Scientist: The target is a bacterial cytoplasmic protein: MVIGVCHITLLIHSSSSLKDKRQALKSIMAKVKNRFNASVAEVGAHDLLQRAQIGVAVAGSDAHVVNSVVDKVVSFVEELHLVQVVDHRIEIIHAA

The starting binder is an antibody Fv: VH: QVQLQESGPGLVKPSQTLSLTCSFSGFYLTYTRTYLGWIRQPSGKGLEWLAYINGGDKKNYNPSLKSRLTISKDTSKNQVSLKITSVTAADTAVYFCARRTTKYFNYWGQGTLVTVSS VL: DIQMTQSTSSLSASVGDRVTITCRASQRISKYLAWYQQKPGKAVKLLIYYAGYLESGVPSRFSGSGSGTDYTLTISSLQQEDFATYFCQQFYSYPTTFGQGTKLEIK

Predicted structure:
């Protein structure tokens, strides 16, 4: 079993409150969950108005396929044009 | 665990070709979002970006050195290589392999020293 | 090419001091700047990206600020493990370029 893990750091230029940030972030995560078979959660920067960190996890049997799915999630988030992706970090974990 | 390990010749004679290899683990160069690159540091001096390559085989070189540099990858071995032709004493440096996922380098190897000397 | 200048090549300080390291770009770089820590024989470590965002796992005593051409890295209360060389990098314009480094030494 292979797990692809990605930390994505987002800059949300249009956010003027934590409420606005949470609404934007929920929308982004829902859209990712709707398009991809992936687990998505907020994992950092909870108290910052214009920065968010989300975690994405994808399970599969082929490491190259799992890596590719994670890359496509990052591209999808960027192409929504709701946020700027300022960092992303992938790791592939081989599990029994 | 993302890991990067440089290997190189240690010593190279002037006018020869310097070859470096970066072995990496914990990810794959399968798509266009991740780059692996080379940065060097002469003794007591600053850092100089040399080149990077992505999973789609897109290559970028520092324009000041482009005519002497060749970057390549071997995806089956999880390796990226750099060649520098016609070396001089000015190419003596510590050479780092580093991963770029946006525009800055978030994982670095420990570096390998290369000395150009007769 | 954008030149990155760290005017101070070496700085002496004591544990507990507040330290500020500066970096100047030859043109505006719109906060497209990163800070790195280098210790001999170790992998270079990213500290700050986009001028002010703290890298995960970096102590909160590190902070970055600046805009336009002038940027700073601040260590609010210097610790023994912070003695190292610090570099800035602009990633606004191709090719990416680095400052010459500022070595922080124990007093």
């Amino acid at each position: 079993m292979v797990i692809g893990v990605c930390h994505i750091t987002l800059l949300i230029h249009s956010s003027s409150s934590l409420k606005d940030k949470r609404q934007a972030l929920k929308s982004i995560m829902a859209k990712v969950k709707n398009r991809f078979n992936a687990s998505v959660a907020e994992v950092g920067a909870h108290d910052l108005l214009q920065r968010a960190q989300i975690g994405v996890a994808v399970a599969g049997s082929d490491a190259h396929v799992v890596n590719s799915v994670v890359d496509k999630v990052v591209s999808f988030v960027e192409e929504l044009h709701l946020v700027q992706v300022v960092d992303h970090r992938i790791e592939i974990i081989h599990a029994a | 665990q993302v890991q990067l390990q440089e290997s190189g010749p240690g010593l190279v004679k002037p006018s020869q070709t310097l070859s470096l290899t970066c072995s990496f683990s914990g990810f794959y160069l399968t798509y266009t979002r991740t780059y692996l690159g080379w940065i060097r540091q002469p003794s007591g001096k600053g850092l100089e970006w040399l080149a990077y390559i992505n999973g789609g085989d897109k290559k970028n070189y520092n324009p000041s050195l482009k005519s002497r540099l060749t970057i390549s990858k071997d995806t089956s071995k999880n390796q990226v290589s750099l060649k520098i032709t016609s070396v001089t004493a000015a190419d003596t440096a510590v050479y780092f392999c580093a991963r770029r996922t946006t525009k800055y380098f978030n994982y670095w190897g420990q570096g390998t020293l290369v000395t150009v000397s007769s | 090419d954008i030149q990155m200048t760290q005017s101070t090549s070496s700085l002496s300080a004591s544990v507990g001091d507040r330290v500020t390291i500066t970096c100047r770009a030859s043109q505006r770089i719109s906060k497209y700047l990163a800070w790195y820590q280098q210790k001999p024989g170790k992998a270079v470590k990213l500290l700050i990206y986009y001028a002010g965002y703290l890298e995960s796992g970096v102590p909160s005593r590190f902070s970055g600020s600046g805009s336009g051409t002038d940027y700073t890295l601040t260590i609010s209360s210097l610790q023994q493990e912070d003695f190292a060389t610090y570099f800035c990098q602009q990633f606004y314009s191709y090719p990416t370029t680095f400052g010459q480094g500022t070595k922080l030494e124990i007093k």

Where do they meet?

Colleague: Along a target helix bearing N67, D71 and E78, and neighbouring strands bearing L11, R51 and V86 through I92. Heavy-chain (HC) loops cover the helix and the stretch around D87, while the light chain (LC) reaches L11 and R51. Binder residues carry HC or LC, numbered sequentially along each chain; unprefixed residues are the target's. All structures and binding changes here are computed, not measured.

Scientist: Suppose the first trial introduces HC G26R/F27V. Is the binder poorer?

Colleague: No, it is predicted to be better, and becomes the running best. HC G26's backbone hydrogen bond to I92 disappears, and neither new residue makes steady contact. Elsewhere, HC R99 gains a salt bridge to D87 and HC Y28 meets I90, so the benefit may be indirect.

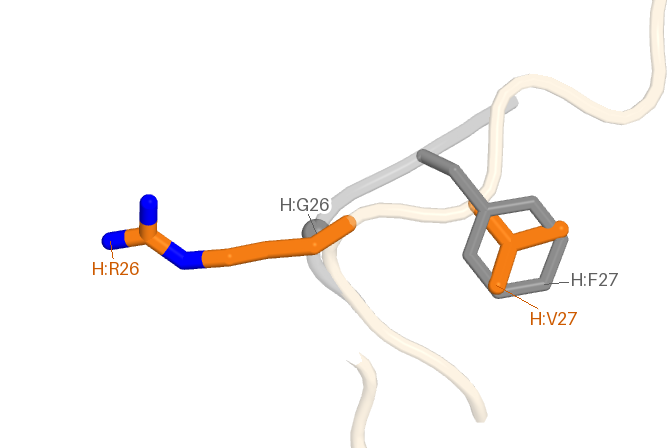
HC G26R/F27V, with old side chains gray and new ones orange; target residues, otherwise blue, are too distant to appear. Here and below, any dashes link polar atoms that lie close in one sampled model; the text goes by what most predictions agree on, which may be fewer bonds.

Scientist: Is HC T102L/Y104K stronger or weaker than the running best?

Colleague: Far weaker, by prediction. HC T102 hydrogen-bonds to the V86 backbone, and HC Y104 grazes that residue. The variant has no reliable pose, so losing threonine's hydroxyl is only a possible cause.

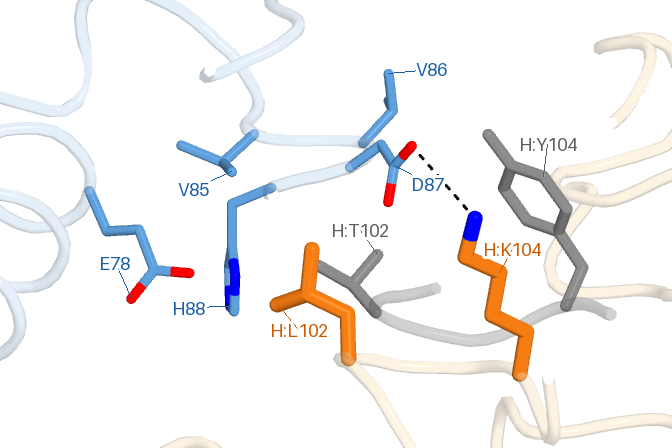
HC T102L/Y104K beside target V86, D87 and H88.

Scientist: Which way does binding move with HC Y28M/LC Y53Q?

Colleague: Sharply downward in the model. HC Y28 rests against I90 and I92, and LC Y53 against L11 and R51. Flexible chains may replace those rings poorly, but the variant cannot be placed confidently.

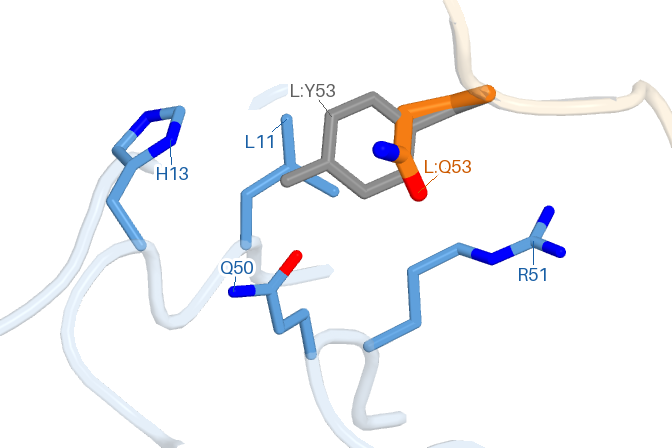
LC Y53Q overlaid on the earlier pose, near target L11 and R51.

Scientist: Imagine changing only HC Y31R/LC Y49N. How does affinity compare?

Colleague: Predicted affinity is much lower. HC Y31 lies against V70, D71 and I90, while LC Y49 touches L11 and hydrogen-bonds to R51. Polar replacements plausibly sacrifice that packing, though their own contacts are uncertain.

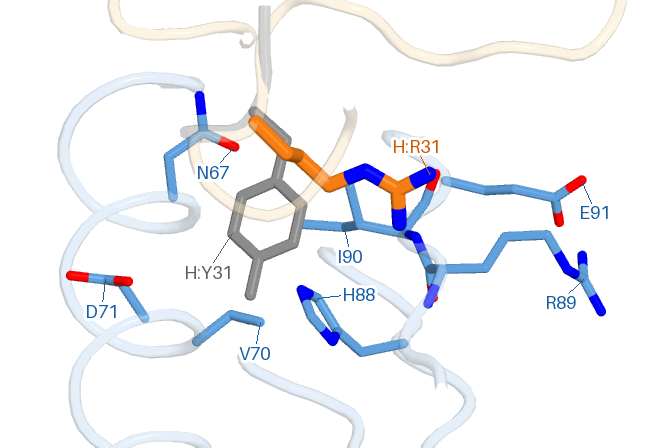
HC Y31R overlaid on the earlier pose, near target V70, D71 and I90.

Scientist: True or false: LC G52D/Y53F weakens binding.

Colleague: False, predicted binding strengthens, and both substitutions carry forward. Where glycine had no steady contact, LC D52 forms a salt bridge and a backbone hydrogen bond with R51. LC F53 keeps a ring against R51 and trades L11 for T9 and V86. Charge pairing and nonpolar packing may both help, although the whole pose also shifts.

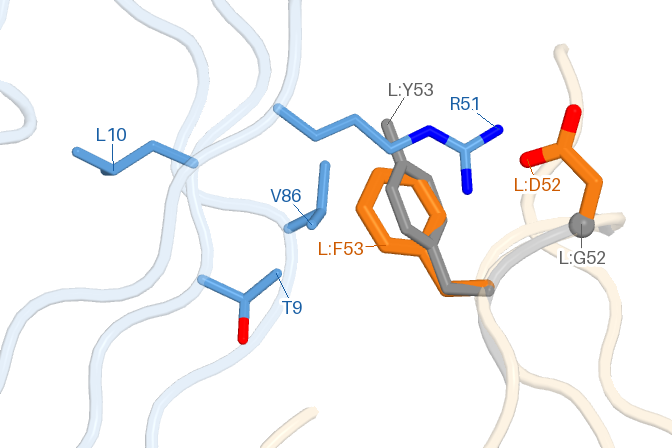
LC G52D/Y53F with target T9, R51 and V86.

Scientist: Does HC N106Q/LC D52Q impair binding?

Colleague: Yes, severely, in the prediction. HC N106 only brushes R89, whereas LC D52 pairs with R51 through a charge that glutamine lacks. That loss is a likely contributor, but no dependable pose emerges.

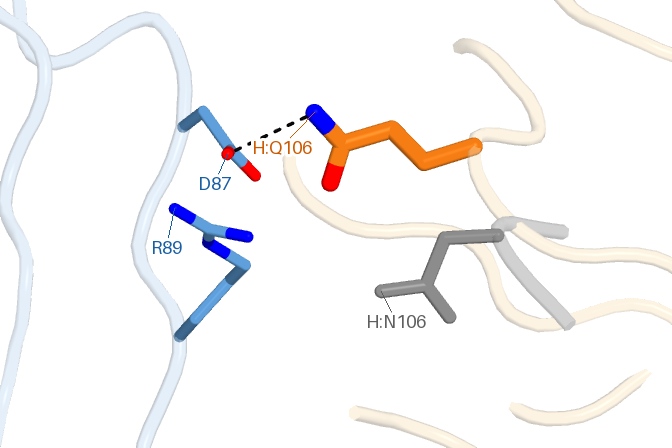
HC N106Q near target D87 and R89.

Scientist: Suppose the binder carries HC T102L/N106D. Is it poorer?

Colleague: Yes, it is modelled as poorer. HC D106 gains a salt bridge with R89, but HC L102 only packs along V85 through H88, where threonine hydrogen-bonded to D87 and the H88 backbone. Those bonds may be worth more than the gains.

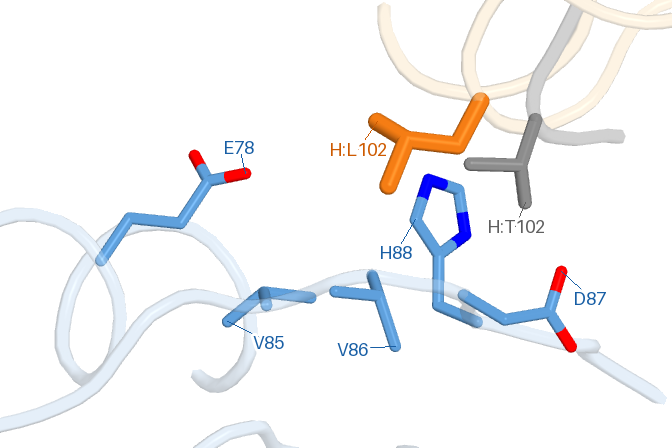
HC T102L along target V85 through H88.

Scientist: Stronger or weaker with HC T34E/N106D/LC D52G?

Colleague: Weaker, as computed. HC E34 newly touches I90 and HC D106 again pairs with R89, but LC G52 gives up the R51 salt bridge. That loss, or an acid beside nonpolar I90, could explain it.

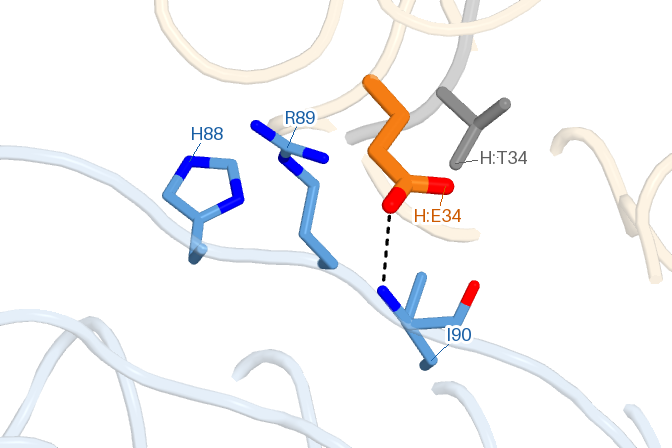
HC T34E near target H88, R89 and I90.

Scientist: What direction does binding take with HC Y28L/Y104R/LC Y50W?

Colleague: Downward, by prediction. HC L28 keeps N67 but loses I92. HC R104 makes a salt bridge to D87 in place of tyrosine's hydrogen bond, and LC W50 hydrogen-bonds to the V86 backbone instead of Q84. These exchanges reveal no single cause.

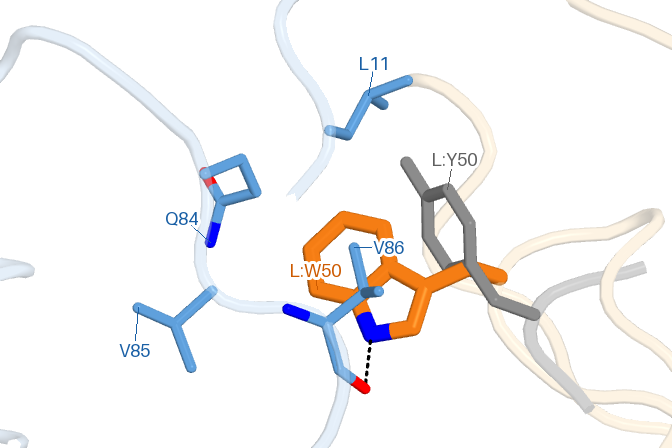
LC Y50W with target L11, Q84 and V86.

Scientist: Imagine the running best with just HC T30N/LC Y49A. What happens to affinity?

Colleague: It is expected to fall. HC N30 swaps contact with H64 for a backbone hydrogen bond to N67, while LC A49 loses tyrosine's packing against D87. HC T102 and HC Y104 also lose hydrogen bonds to that strand, suggesting a loosened grip.

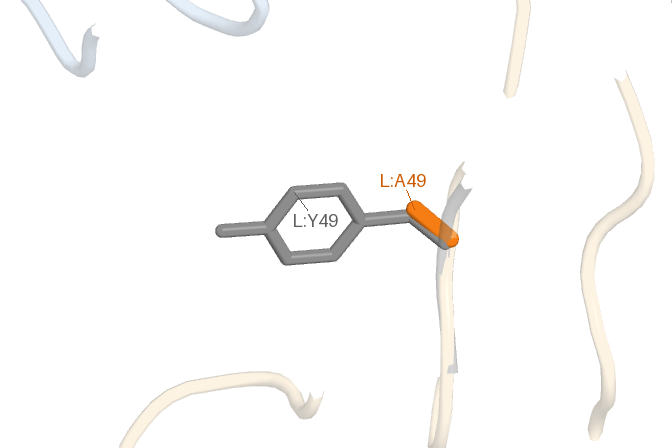
LC Y49A, with no target residue near enough to draw.

Scientist: True or false: HC T32K/R33H/LC F91Y makes a weaker binder.

Colleague: False, it is predicted to be stronger, and becomes the running best. HC H33 gives up arginine's salt bridges to D71 and E78 but still lies against V74 and H88. D71 now takes hydrogen bonds from HC T30 and the backbones of HC Y31, HC K32 and HC H33. LC Y91, like the phenylalanine before it, makes no lasting contact. The loop may fit better around D71, though no substitution is isolated.

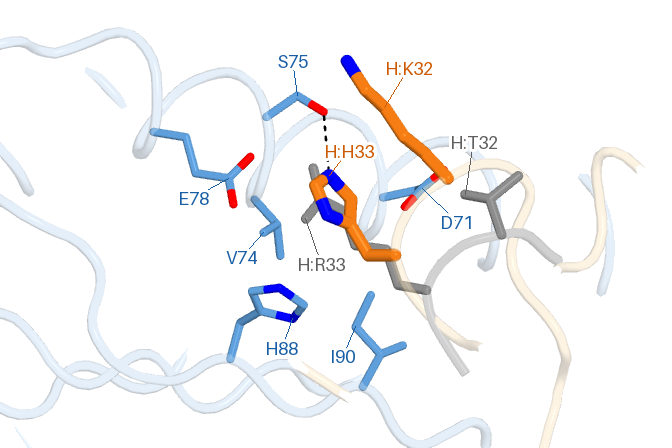
HC T32K/R33H with target D71, V74, E78 and H88.

Scientist: Does HC Y28W/H33Y/Y104E impair binding?

Colleague: Yes, predicted binding drops steeply. Larger rings replace HC Y28, against A63, N67 and I92, and HC H33, against the helix. Glutamate replaces a hydrogen-bond partner of acidic D87. Crowding and repulsion are plausible, without a trustworthy pose to confirm either.

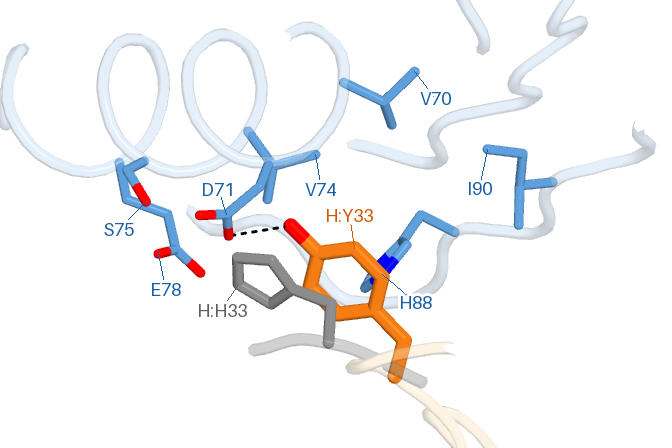
HC H33Y among target D71, V74, S75 and H88.

Scientist: Suppose HC Y31G/H33R/Y104L is present. Poorer?

Colleague: Yes, poorer in the model. HC R33 recovers the E78 salt bridge, but HC G31 loses the backbone bond to D71. HC L104 touches D87 without tyrosine's hydrogen bonds to it and the V86 backbone. The restored charge pair apparently cannot compensate.

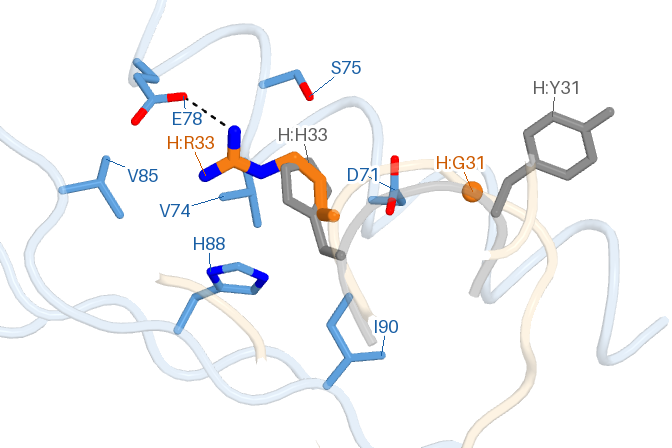
HC Y31G/H33R with target D71, E78 and H88.

Scientist: Which describes HC T34Y/T101V, stronger or weaker?

Colleague: Much weaker, by prediction. Both threonines only skim the target, whereas HC Y34 bonds to the I90 and I92 backbones and HC V101 meets R89. However, HC Y28 leaves A63, N67 and I92, so the local gains may cost better packing elsewhere.

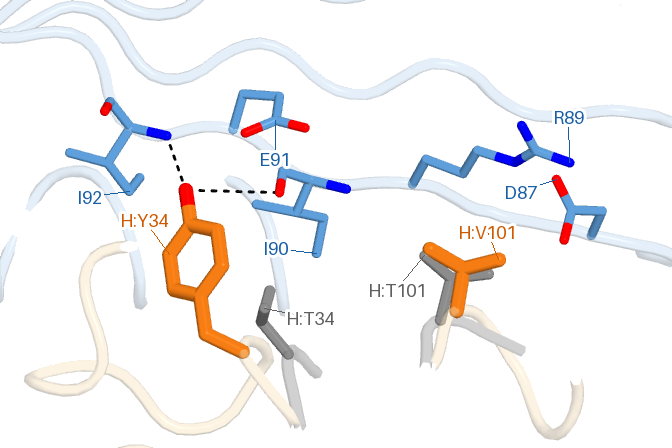
HC T34Y/T101V near target R89, I90 and I92.

Scientist: Which way does HC Y28D/T101V move binding?

Colleague: Far downward, as computed. HC D28 hydrogen-bonds to H94, abandoning the ring's patch, and HC V101 again meets R89. HC T30 and HC Y31 lose their bonds to D71. Either substitution could be responsible.

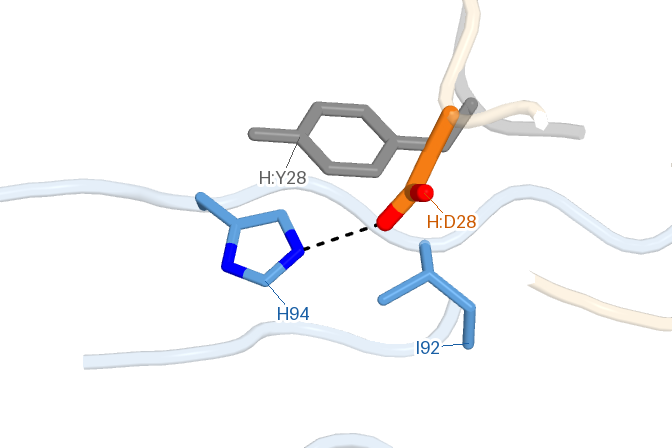
HC Y28D with target I92 and H94.

Scientist: Imagine a version differing only by HC R99A/Y104P/LC Y32N. How does affinity compare?

Colleague: It is predicted to be far lower. None of the new residues holds a contact. Gone are HC Y104's bonds to V86 and D87, LC Y32's bond to Q84, and HC R99's light touch on R89 and I90. LC E55 also sits near D87, possibly adding repulsion.

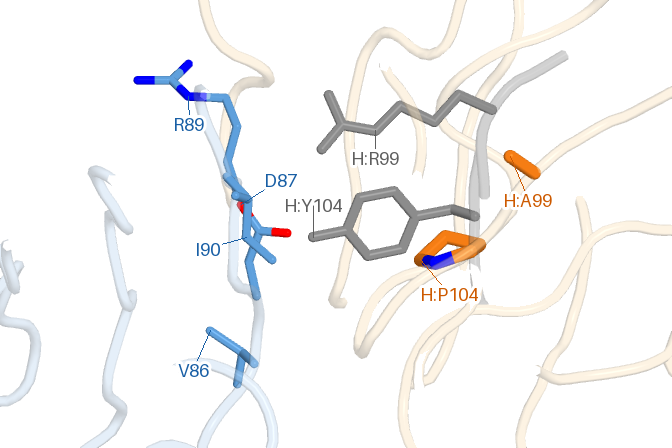
HC R99A/Y104P near target V86, D87, R89 and I90.

Scientist: True or false: HC T30H/Y104W/LC Y50L weakens binding.

Colleague: True, and greatly, in the model. HC H30 turns to H64, losing threonine's bond to D71. HC W104 merely rests on D87, and LC L50 keeps V86 but loses L11 and Q84. Each substitution removes a hydroxyl, and packing alone seems a poor replacement for the lost hydrogen bonds.

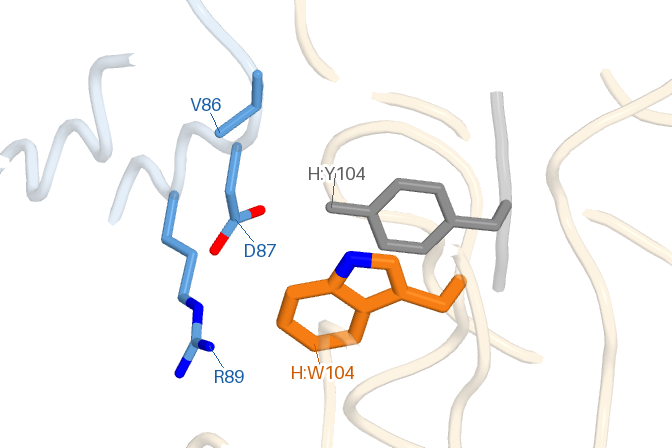
HC Y104W beside target V86, D87 and R89.

Scientist: Which design is best overall?

Colleague: The one carrying HC G26R/F27V/T32K/R33H and LC G52D/Y53F/F91Y. It is predicted to bind far better than the start, with moderate confidence in its interface: VH: QVQLQESGPGLVKPSQTLSLTCSFSRVYLTYKHTYLGWIRQPSGKGLEWLAYINGGDKKNYNPSLKSRLTISKDTSKNQVSLKITSVTAADTAVYFCARRTTKYFNYWGQGTLVTVSS VL: DIQMTQSTSSLSASVGDRVTITCRASQRISKYLAWYQQKPGKAVKLLIYYADFLESGVPSRFSGSGSGTDYTLTISSLQQEDFATYFCQQYYSYPTTFGQGTKLEIK

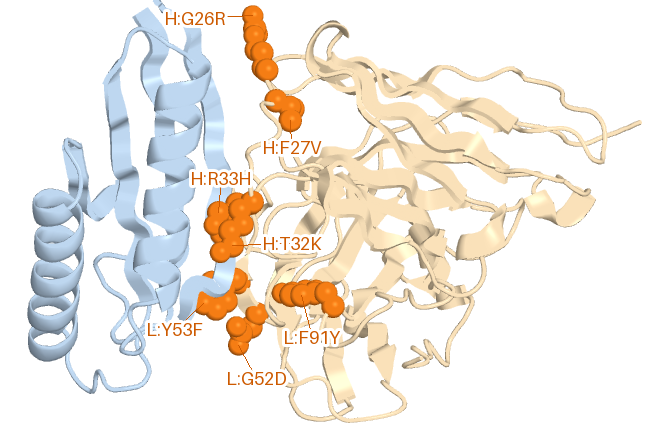
The final complex, with the target pale blue, the binder pale orange and changed side chains as orange spheres.

Scientist: What does this target want from a binder?

Colleague: On the helix, the predictions favor hydrogen bonds around D71, from HC T30 and the following backbone, with HC H33 against V74 and H88 and HC Y28 spanning A63, N67 and I92. Along Q84 through H88, they favor hydroxyl-bearing residues that hydrogen-bond: HC T102, HC Y104, LC Y32 and LC Y50, with LC Y49's ring against D87. The target's arginines suit particular acids, LC D52 for R51 and LC E55 for R89, while LC F53 covers T9 and V86.

They disfavor designs that replace HC Y28 or HC Y104, remove LC D52's charge, or put aliphatic side chains at HC T101 or HC T102. Those substitutions always come with others, so individual blame remains an inference. Above all, the predictions argue against giving up established hydrogen bonds and ring packing to gain a salt bridge.